The binder covers a patch of loops and the edge of a helix on a TlpA family protein disulfide reductase from unclassified Elusimicrobiota. It is a 66-residue minibinder with three helices.

Target sequence: MKKARGFLAARWRTLAGVSVVLAGGYWMGVWLGPHPQDFSEAPSVAADFALPDLSGKTVRLSDFKGRVVLVDFWATWCGPCLEELPDLKALYSKYKDLGFTIVGISMDDDGKEVVSPFVKENQVPYPILLAGLEPVEGFPVRGLPTAYLIDRRGFIVKKYFGFKFLEQLDKDVSALLSPGAKL

Starting binder: DPLTKKELRNGLYYYTEFDHWLVKNGLAGKLTPEEEKEMLREYAKEKGFDVDLAIRYFEQIVLPNL

Modelled complex:
Amino acid sequence: MKKARGFLAARWRTLAGVSVVLAGGYWMGVWLGPHPQDFSEAPSVAADFALPDLSGKTVRLSDFKGRVVLVDFWATWCGPCLEELPDLKALYSKYKDLGFTIVGISMDDDGKEVVSPFVKENQVPYPILLAGLEPVEGFPVRGLPTAYLIDRRGFIVKKYFGFKFLEQLDKDVSALLSPGAKL
Amino acid sequence: DPLTKKELRNGLYYYTEFDHWLVKNGLAGKLTPEEEKEMLREYAKEKGFDVDLAIRYFEQIVLPNL
């Protein structure tokens, strides 16, 4: 914490970023991930990926059509991914019977030999697919965790870059599951 | 100068650690790309990461996807 503030303070002269940091509270509407251009466009249709699960069976995004899907990119070595795992398990447990699922996509380069023991030991209850370091079309990843919230029609409606707080995820998922939700 | 597979793995790890540090310090989503890049440089130096790789990953992977 102190180092973060020291870093920012030390760089104010070189970056001219002081007012940005101090005004950060006034820009609380600026979410991680979405750019201004993302806000100016309608939700886009999610590309249909096809990836192996831990048994080697091909699983497609379209297999979950009709459900709200959180596509979560993670890795076993990703500290913040591990920190959010209990919250993702709780979210899944809360909504799995209401038309929601999570699809975890592992970016572990070592594949199922590393991922399978991790999933078993941590009792991950939702589908886990393997991408390794290969790009997944329509789902750019720059850091982990990265997640995409997909509505029942198959449209990407929200993107999360970095650690996600359960309270925000719960609000976003519940809004898409509401009987009166209009898309 | 494309990143190799090993460089992609390490760069992803470096940026993931840095992004989480931004979240923990309330800075996530509050920096310009230039500010973020310079903070990544200093973070990488402090952590003993490969600074050149961290910056190349930022330029080739992060910036195009901001």
């Amino acid at each position: 914490m102190k180092k973060a503030r020291g870093f920012l303070a030390a760089r104010w002269r070189t970056l001219a970023g002081v007012s940005v940091v101090l005004a950060g509270g006034y820009w609380m509407g600026v979410w991680l991930g979405p750019h201004p251009q993302d806000f100016s466009e309608a939700p886009s249709v999610a590309a249909d990926f096809a990836l192996p699960d831990l048994s080697g069976k091909t699983v497609r995004l379209s297999d979950f059509k009709g459900r709200v899907v959180l596509v979560d990119f993670w890795a076993t070595w990703c500290g913040p991914c591990l920190e959010e795992l209990p919250d993702l398990k709780a979210l899944y447990s809360k909504y799995k019977d209401l038309g929601f699922t999570i699809v975890g996509i592992s970016m572990d380069d070592d594949g199922k030999e590393v991922v399978s023991p991790f999933v078993k030991e941590n009792q991950v209850p939702y589908p886990i697919l393997l991408a390794g370091l290969e790009p997944v079309e329509g789902f750019p990843v720059r850091g982990l965790p990265t997640a995409y919230l997909i509505d029942r029609r198959g449209f990407i409606v929200k993107k999360y870059f970095g650690f996600k707080f359960l309270e925000q995820l719960d609000k976003d998922v519940s809004a898409l599951l509401s009987p009166g939700a209009k898309l | 100068d494309p990143l190799t597979k090993k460089e992609l793995r390490n760069g992803l790890y470096y940026y993931t650690e840095f992004d989480h540090w931004l979240v923990k310090n309330g800075l996530a989503g509050k920096l310009t790309p230039e500010e973020e890049k310079e903070m990544l440089r200093e973070y990488a130096k402090e952590k003993g990461f490969d600074v050149d790789l961290a910056i190349r990953y930022f330029e080739q992977i992060v910036l195009p996807n901001l």

Every structure and binding outcome here comes from a computational prediction, not a measurement. Each candidate adds swaps to the incumbent, the best binder so far.

## Candidate 1

Up, down or flat: predicted binding after p.Leu12Phe and p.Glu38Pro?

Result: Down sharply, with no reliable pose. The binder's Leu12, in helix 1, normally nestles against target Trp77, Gly143 and Leu144, where a ring may not fit. Glu38 makes no lasting contact, but proline could disrupt helix 2. Either swap may be responsible, and both are dropped.

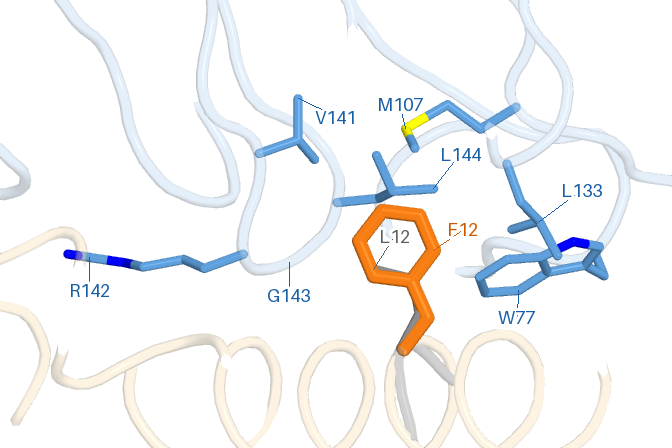
Overlay of p.Leu12Phe near target Trp77, Gly143 and Leu144, with the old side chain gray, the new one orange and target residues blue. The close-ups each come from a single predicted structure, whose polar contacts are dashed; the text follows the consensus of the predictions, so the two can differ.

## Candidate 2

Do p.His20Arg and p.Asn65Asp make the modelled association less stable?

Result: No, stability is about the same, and the incumbent stays. Arg20 turns histidine's hydrogen bond with target Glu83 into a salt bridge but leaves Phe163. Asp65 pairs with target Arg142 and Lys159 but leaves Pro140. The binder shifts, and its Lys5 loses target Asp109 and Leu133, so gains and losses may cancel.

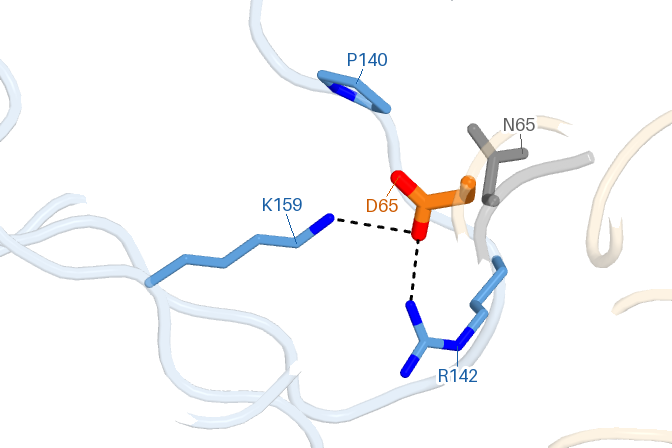
The p.Asn65Asp swap beside target Pro140, Arg142 and Lys159.

## Candidate 3

Which word suits predicted binding with p.Trp21Phe and p.Lys24Met: stronger or weaker?

Result: Stronger, making this the incumbent. Phe21 gives up tryptophan's contacts with target Ala4 and Phe7, and neither lysine nor methionine at 24 touches the target consistently. The pose moves, but the contacts do not explain the gain.

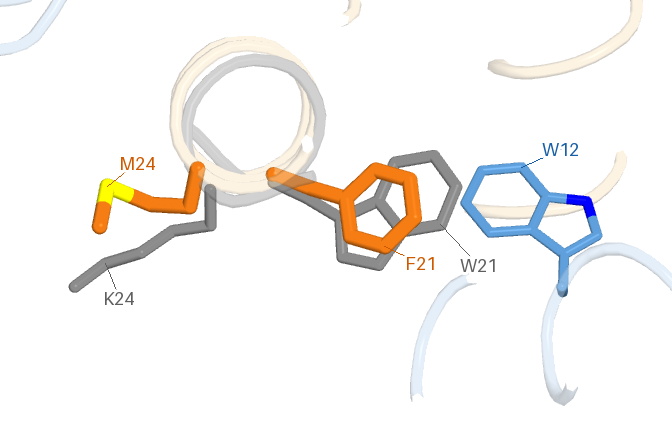
Overlay of p.Trp21Phe and p.Lys24Met with target Trp12.

## Candidate 4

How would binding shift if the binder took on p.Met39Ser and p.Leu66Trp?

Result: It would probably not shift, so neither is kept. Met39, in helix 2, only grazes target Arg11 and Leu15, leaving serine little to lose. At the binder's tail, Trp66 brushes target Arg142, which leucine rested against, so the extra bulk apparently adds nothing.

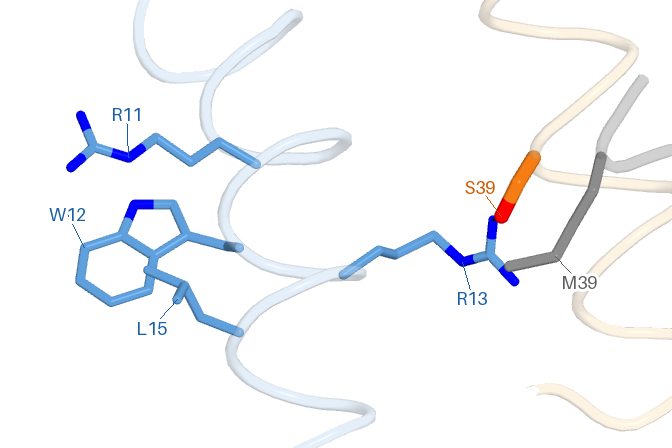
The p.Met39Ser swap near target Arg11 and Leu15.

## Candidate 5

Are p.Thr16Ser and p.Leu66Met predicted to bring a gain in affinity?

Result: Yes, predicted affinity improves, and both carry forward. Ser16 keeps threonine's hydrogen bond to the target's Leu144 backbone while losing Trp77, and Met66 only skims Arg142. In the shifted pose, binder Asp19 hydrogen-bonds to the target's Gly162 backbone and binder Val23 reaches Phe165. Losing a methyl group may let helix 1 settle differently, though neither swap is tested alone.

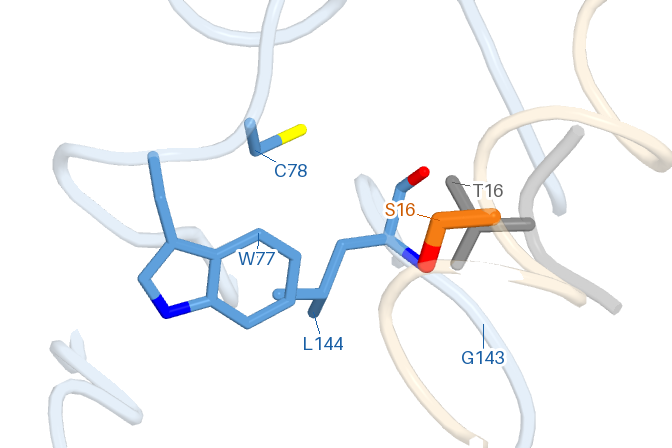
The p.Thr16Ser swap beside target Trp77, Gly143 and Leu144.

## Candidate 6

Up, down or flat: expected binding after p.Leu12Val and p.Tyr57Lys?

Result: Far down, with no dependable pose, and the incumbent stands. Valine has less reach than leucine toward target Trp77, Gly143 and Leu144. Tyr57, in helix 3, lies against target Arg142 and hydrogen-bonds to its backbone; lysine removes the ring and hydroxyl and brings a like charge. Both swaps could do harm.

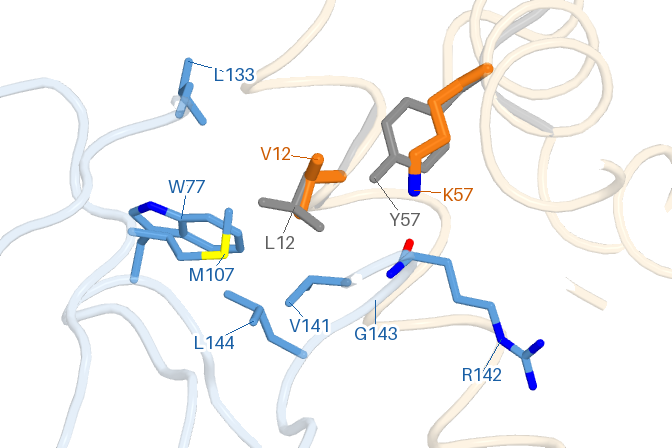
Overlay of p.Leu12Val and p.Tyr57Lys near target Trp77, Arg142 and Leu144.

## Candidate 7

Do p.Asp19Gln and p.His20Tyr make the computed association less stable?

Result: No, it becomes more stable, and this candidate takes over. The longer, neutral Gln19 retains the hydrogen bond to the target's Gly162 backbone and adds packing on Gly143, Phe161 and Gly162. Tyr20 keeps histidine's contacts with target Pro80 and Phe163 and restores a hydrogen bond to Glu83. Both plausibly help by combining packing with a polar contact.

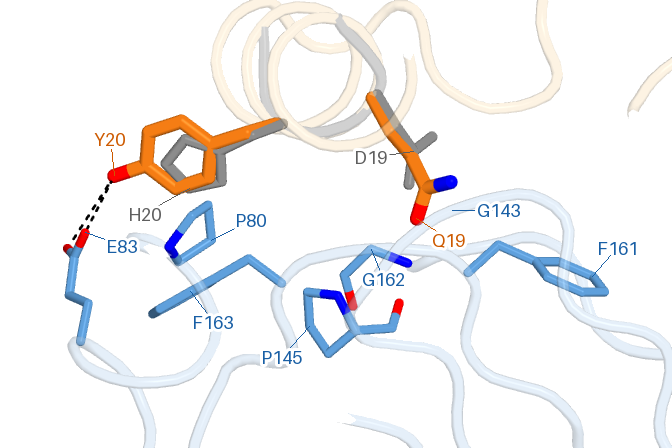
Overlay of p.Asp19Gln and p.His20Tyr among target Pro80, Glu83, Gly162 and Phe163.

## Candidate 8

Stronger or weaker: which describes modelled binding with p.Gln19Ile and p.Val62Gln?

Result: Much weaker, so both are discarded. Isoleucine has no amide for the hydrogen bond and only grazes target Gly162. Gln62 loses valine's contact with target Arg142, and binder Tyr15 and Asn65 also shed contacts. The damage may come from both sites.

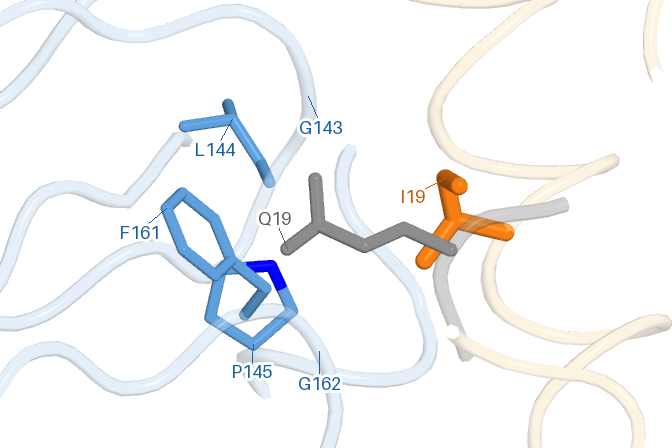
The p.Gln19Ile swap near target Gly143, Phe161 and Gly162.

## Candidate 9

How would binding respond to p.Tyr15Asp and p.Ser16Trp?

Result: It would likely weaken greatly; no credible pose emerges, and neither is kept. Aspartate removes the ring that rests on target Arg142 and Gly143. Tryptophan replaces a small hydroxyl-bearing side chain held against the target's Leu144 backbone, where there is probably little room.

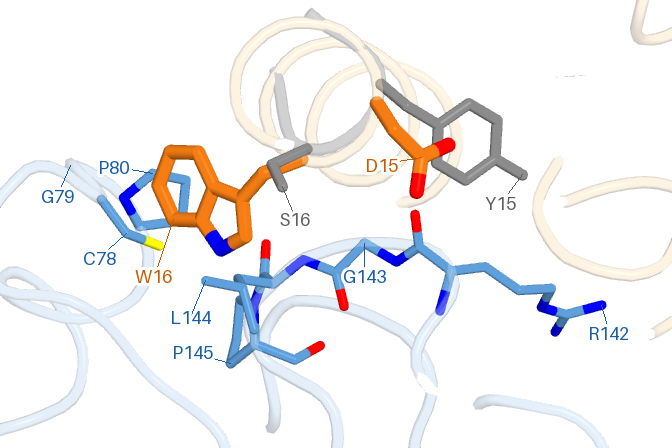
Overlay of p.Tyr15Asp and p.Ser16Trp beside target Arg142, Gly143 and Leu144.

## Candidate 10

Are p.Glu34Asp and p.Glu46Ala gain-of-affinity swaps in the prediction?

Result: No, predicted affinity is essentially unchanged, and the incumbent remains. Both positions lie in helix 2 and lack persistent target contact before and after, which probably explains the tolerance.

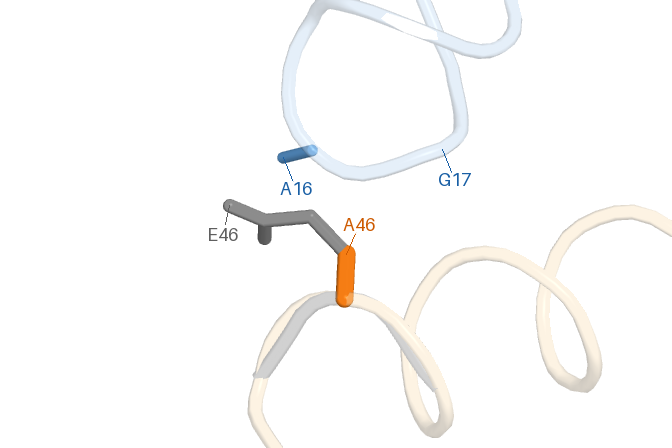
Overlay of p.Glu46Ala with target Ala16 and Gly17.

## Candidate 11

Up, down or flat: computed binding after p.Leu12Val and p.Asn25Leu?

Result: Down, and both are dropped. Val12 still reaches target Trp77 but loses Gly143 and Leu144, and binder Gln19 also slips off Gly143. Position 25 stays clear of the target, so the shorter side chain at 12 is the likelier cause.

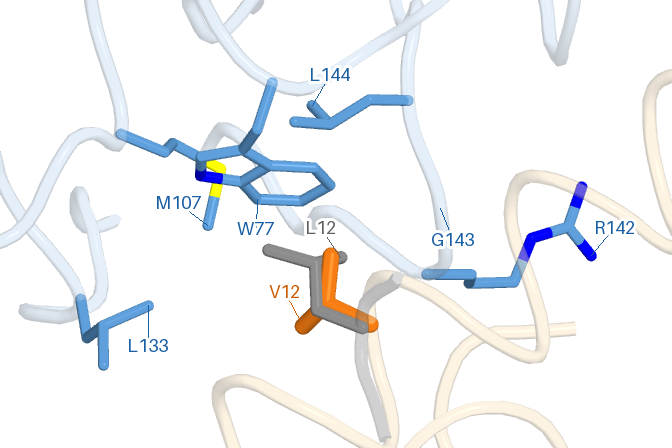
The p.Leu12Val swap among target Trp77, Gly143 and Leu144.

## Candidate 12

Do p.Leu27Trp and p.Met39Glu make the predicted association less stable?

Result: No, it is about as stable, and the incumbent holds. Loop position 27 has no regular target contact with either side chain. Glu39 picks up target Leu8 while binder Gln19 loses Gly143, perhaps an even trade.

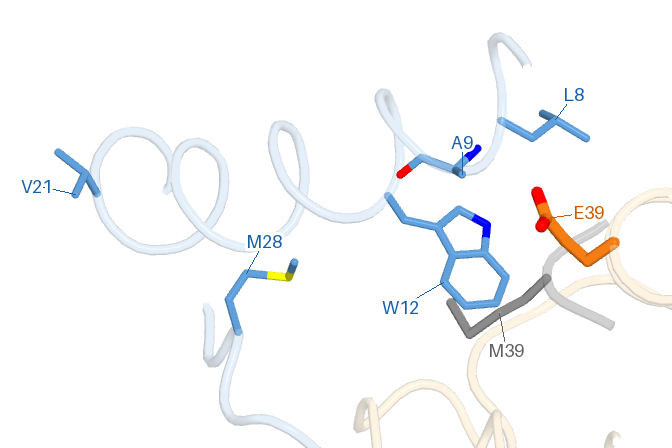
The p.Met39Glu swap near target Leu8 and Trp12.

## Candidate 13

With p.Gly29Tyr and p.Met66Glu, is expected binding stronger or weaker?

Result: Far weaker, without a trustworthy pose, so neither is kept. Gly29 has no stable target contact, but its loop may need glycine's flexibility. Met66 now rests on target Arg142, and glutamate trades that nonpolar surface for a charge. The contacts cannot separate these explanations.

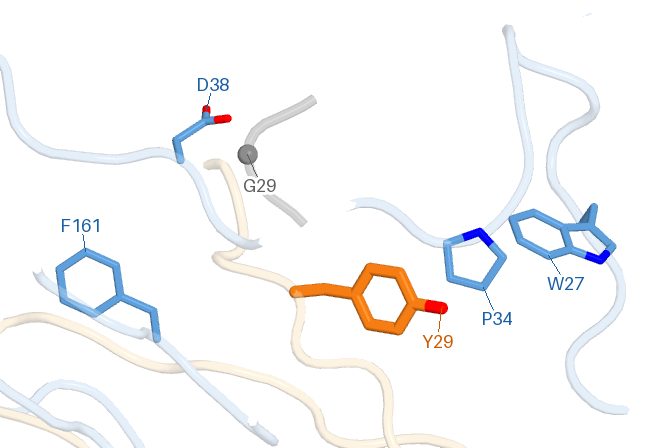
Overlay of p.Gly29Tyr with target Trp27, Pro34, Asp38 and Phe161.

## Candidate 14

What would happen to binding if the binder took on p.Arg9Asn and p.Asn65Phe?

Result: It would likely weaken, and the incumbent stays. Arg9 lies against target Trp77, whereas the shorter Asn9 touches Leu133 instead. Phe65 meets the same target residues as asparagine, Pro140 and Arg142. Losing arginine's contact with the aromatic ring is a plausible cause, though unproven.

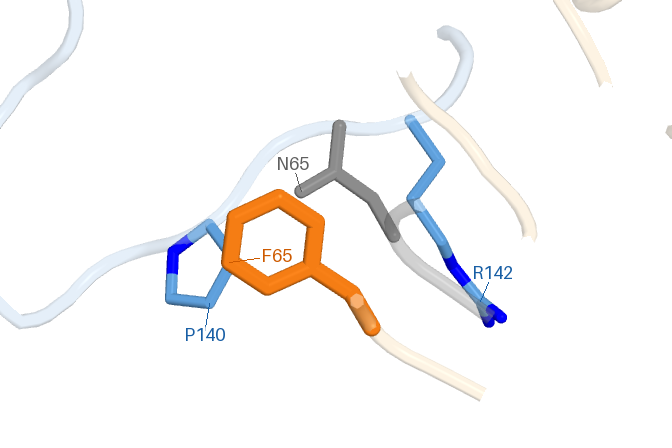
The p.Asn65Phe swap beside target Pro140 and Arg142.

## Candidate 15

Should p.Gly26Ala and p.Tyr57Glu be expected to raise affinity?

Result: No, predicted affinity falls steeply, and both are dropped. Glu57 loses tyrosine's hydrogen bond to the target's Arg142 backbone and hardly meets that residue, despite its opposite charge. Candidates with lysine or glutamate here both fare badly, suggesting that tyrosine's shape and hydroxyl matter more than charge. Ala26 stays off the target but could strain its loop.

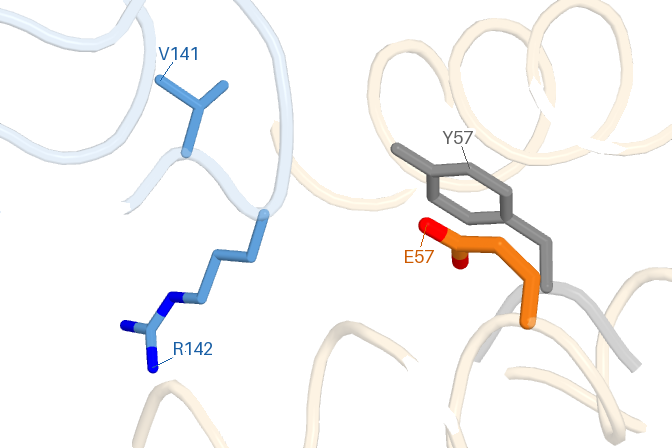
The p.Tyr57Glu swap beside target Val141 and Arg142.

## What the target asks for

The best design is candidate 7, with a confidently modelled interface and predicted binding far stronger than at the start. It carries p.Thr16Ser, p.Asp19Gln, p.His20Tyr, p.Trp21Phe, p.Lys24Met and p.Leu66Met.

Final binder: DPLTKKELRNGLYYYSEFQYFLVMNGLAGKLTPEEEKEMLREYAKEKGFDVDLAIRYFEQIVLPNM

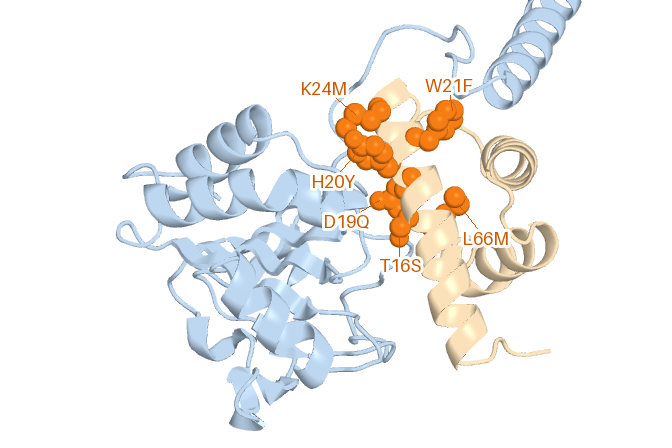
The final complex, with the target pale blue, the binder pale orange and side chains that differ from the start as orange spheres.

The predictions favor an interface carried by helix 1. Binder Arg9, Leu12 and Tyr13 gather on target Trp77, with leucine apparently the size needed to reach Gly143 and Leu144 too. Position 16 suits a small hydroxyl and 19 a long amide, hydrogen-bonding to the target backbone at Leu144 and Gly162 respectively. Tyr20 spans target Pro80, Glu83 and Phe163, while the nonpolar Val23 and Met24 together cover Phe163 and Phe165.

Around target Arg142, the predictions favor uncharged partners: Tyr15, Val62, Asn65 and Met66 for packing, and Tyr57 for a backbone hydrogen bond. Since swaps come in pairs, the cautions are inferences: avoid resizing Leu12, crowding position 16, removing the amide at 19, or trading the binder's Tyr15 or Tyr57 for a charge. Replacing its loop glycines or putting proline in a helix also looks risky.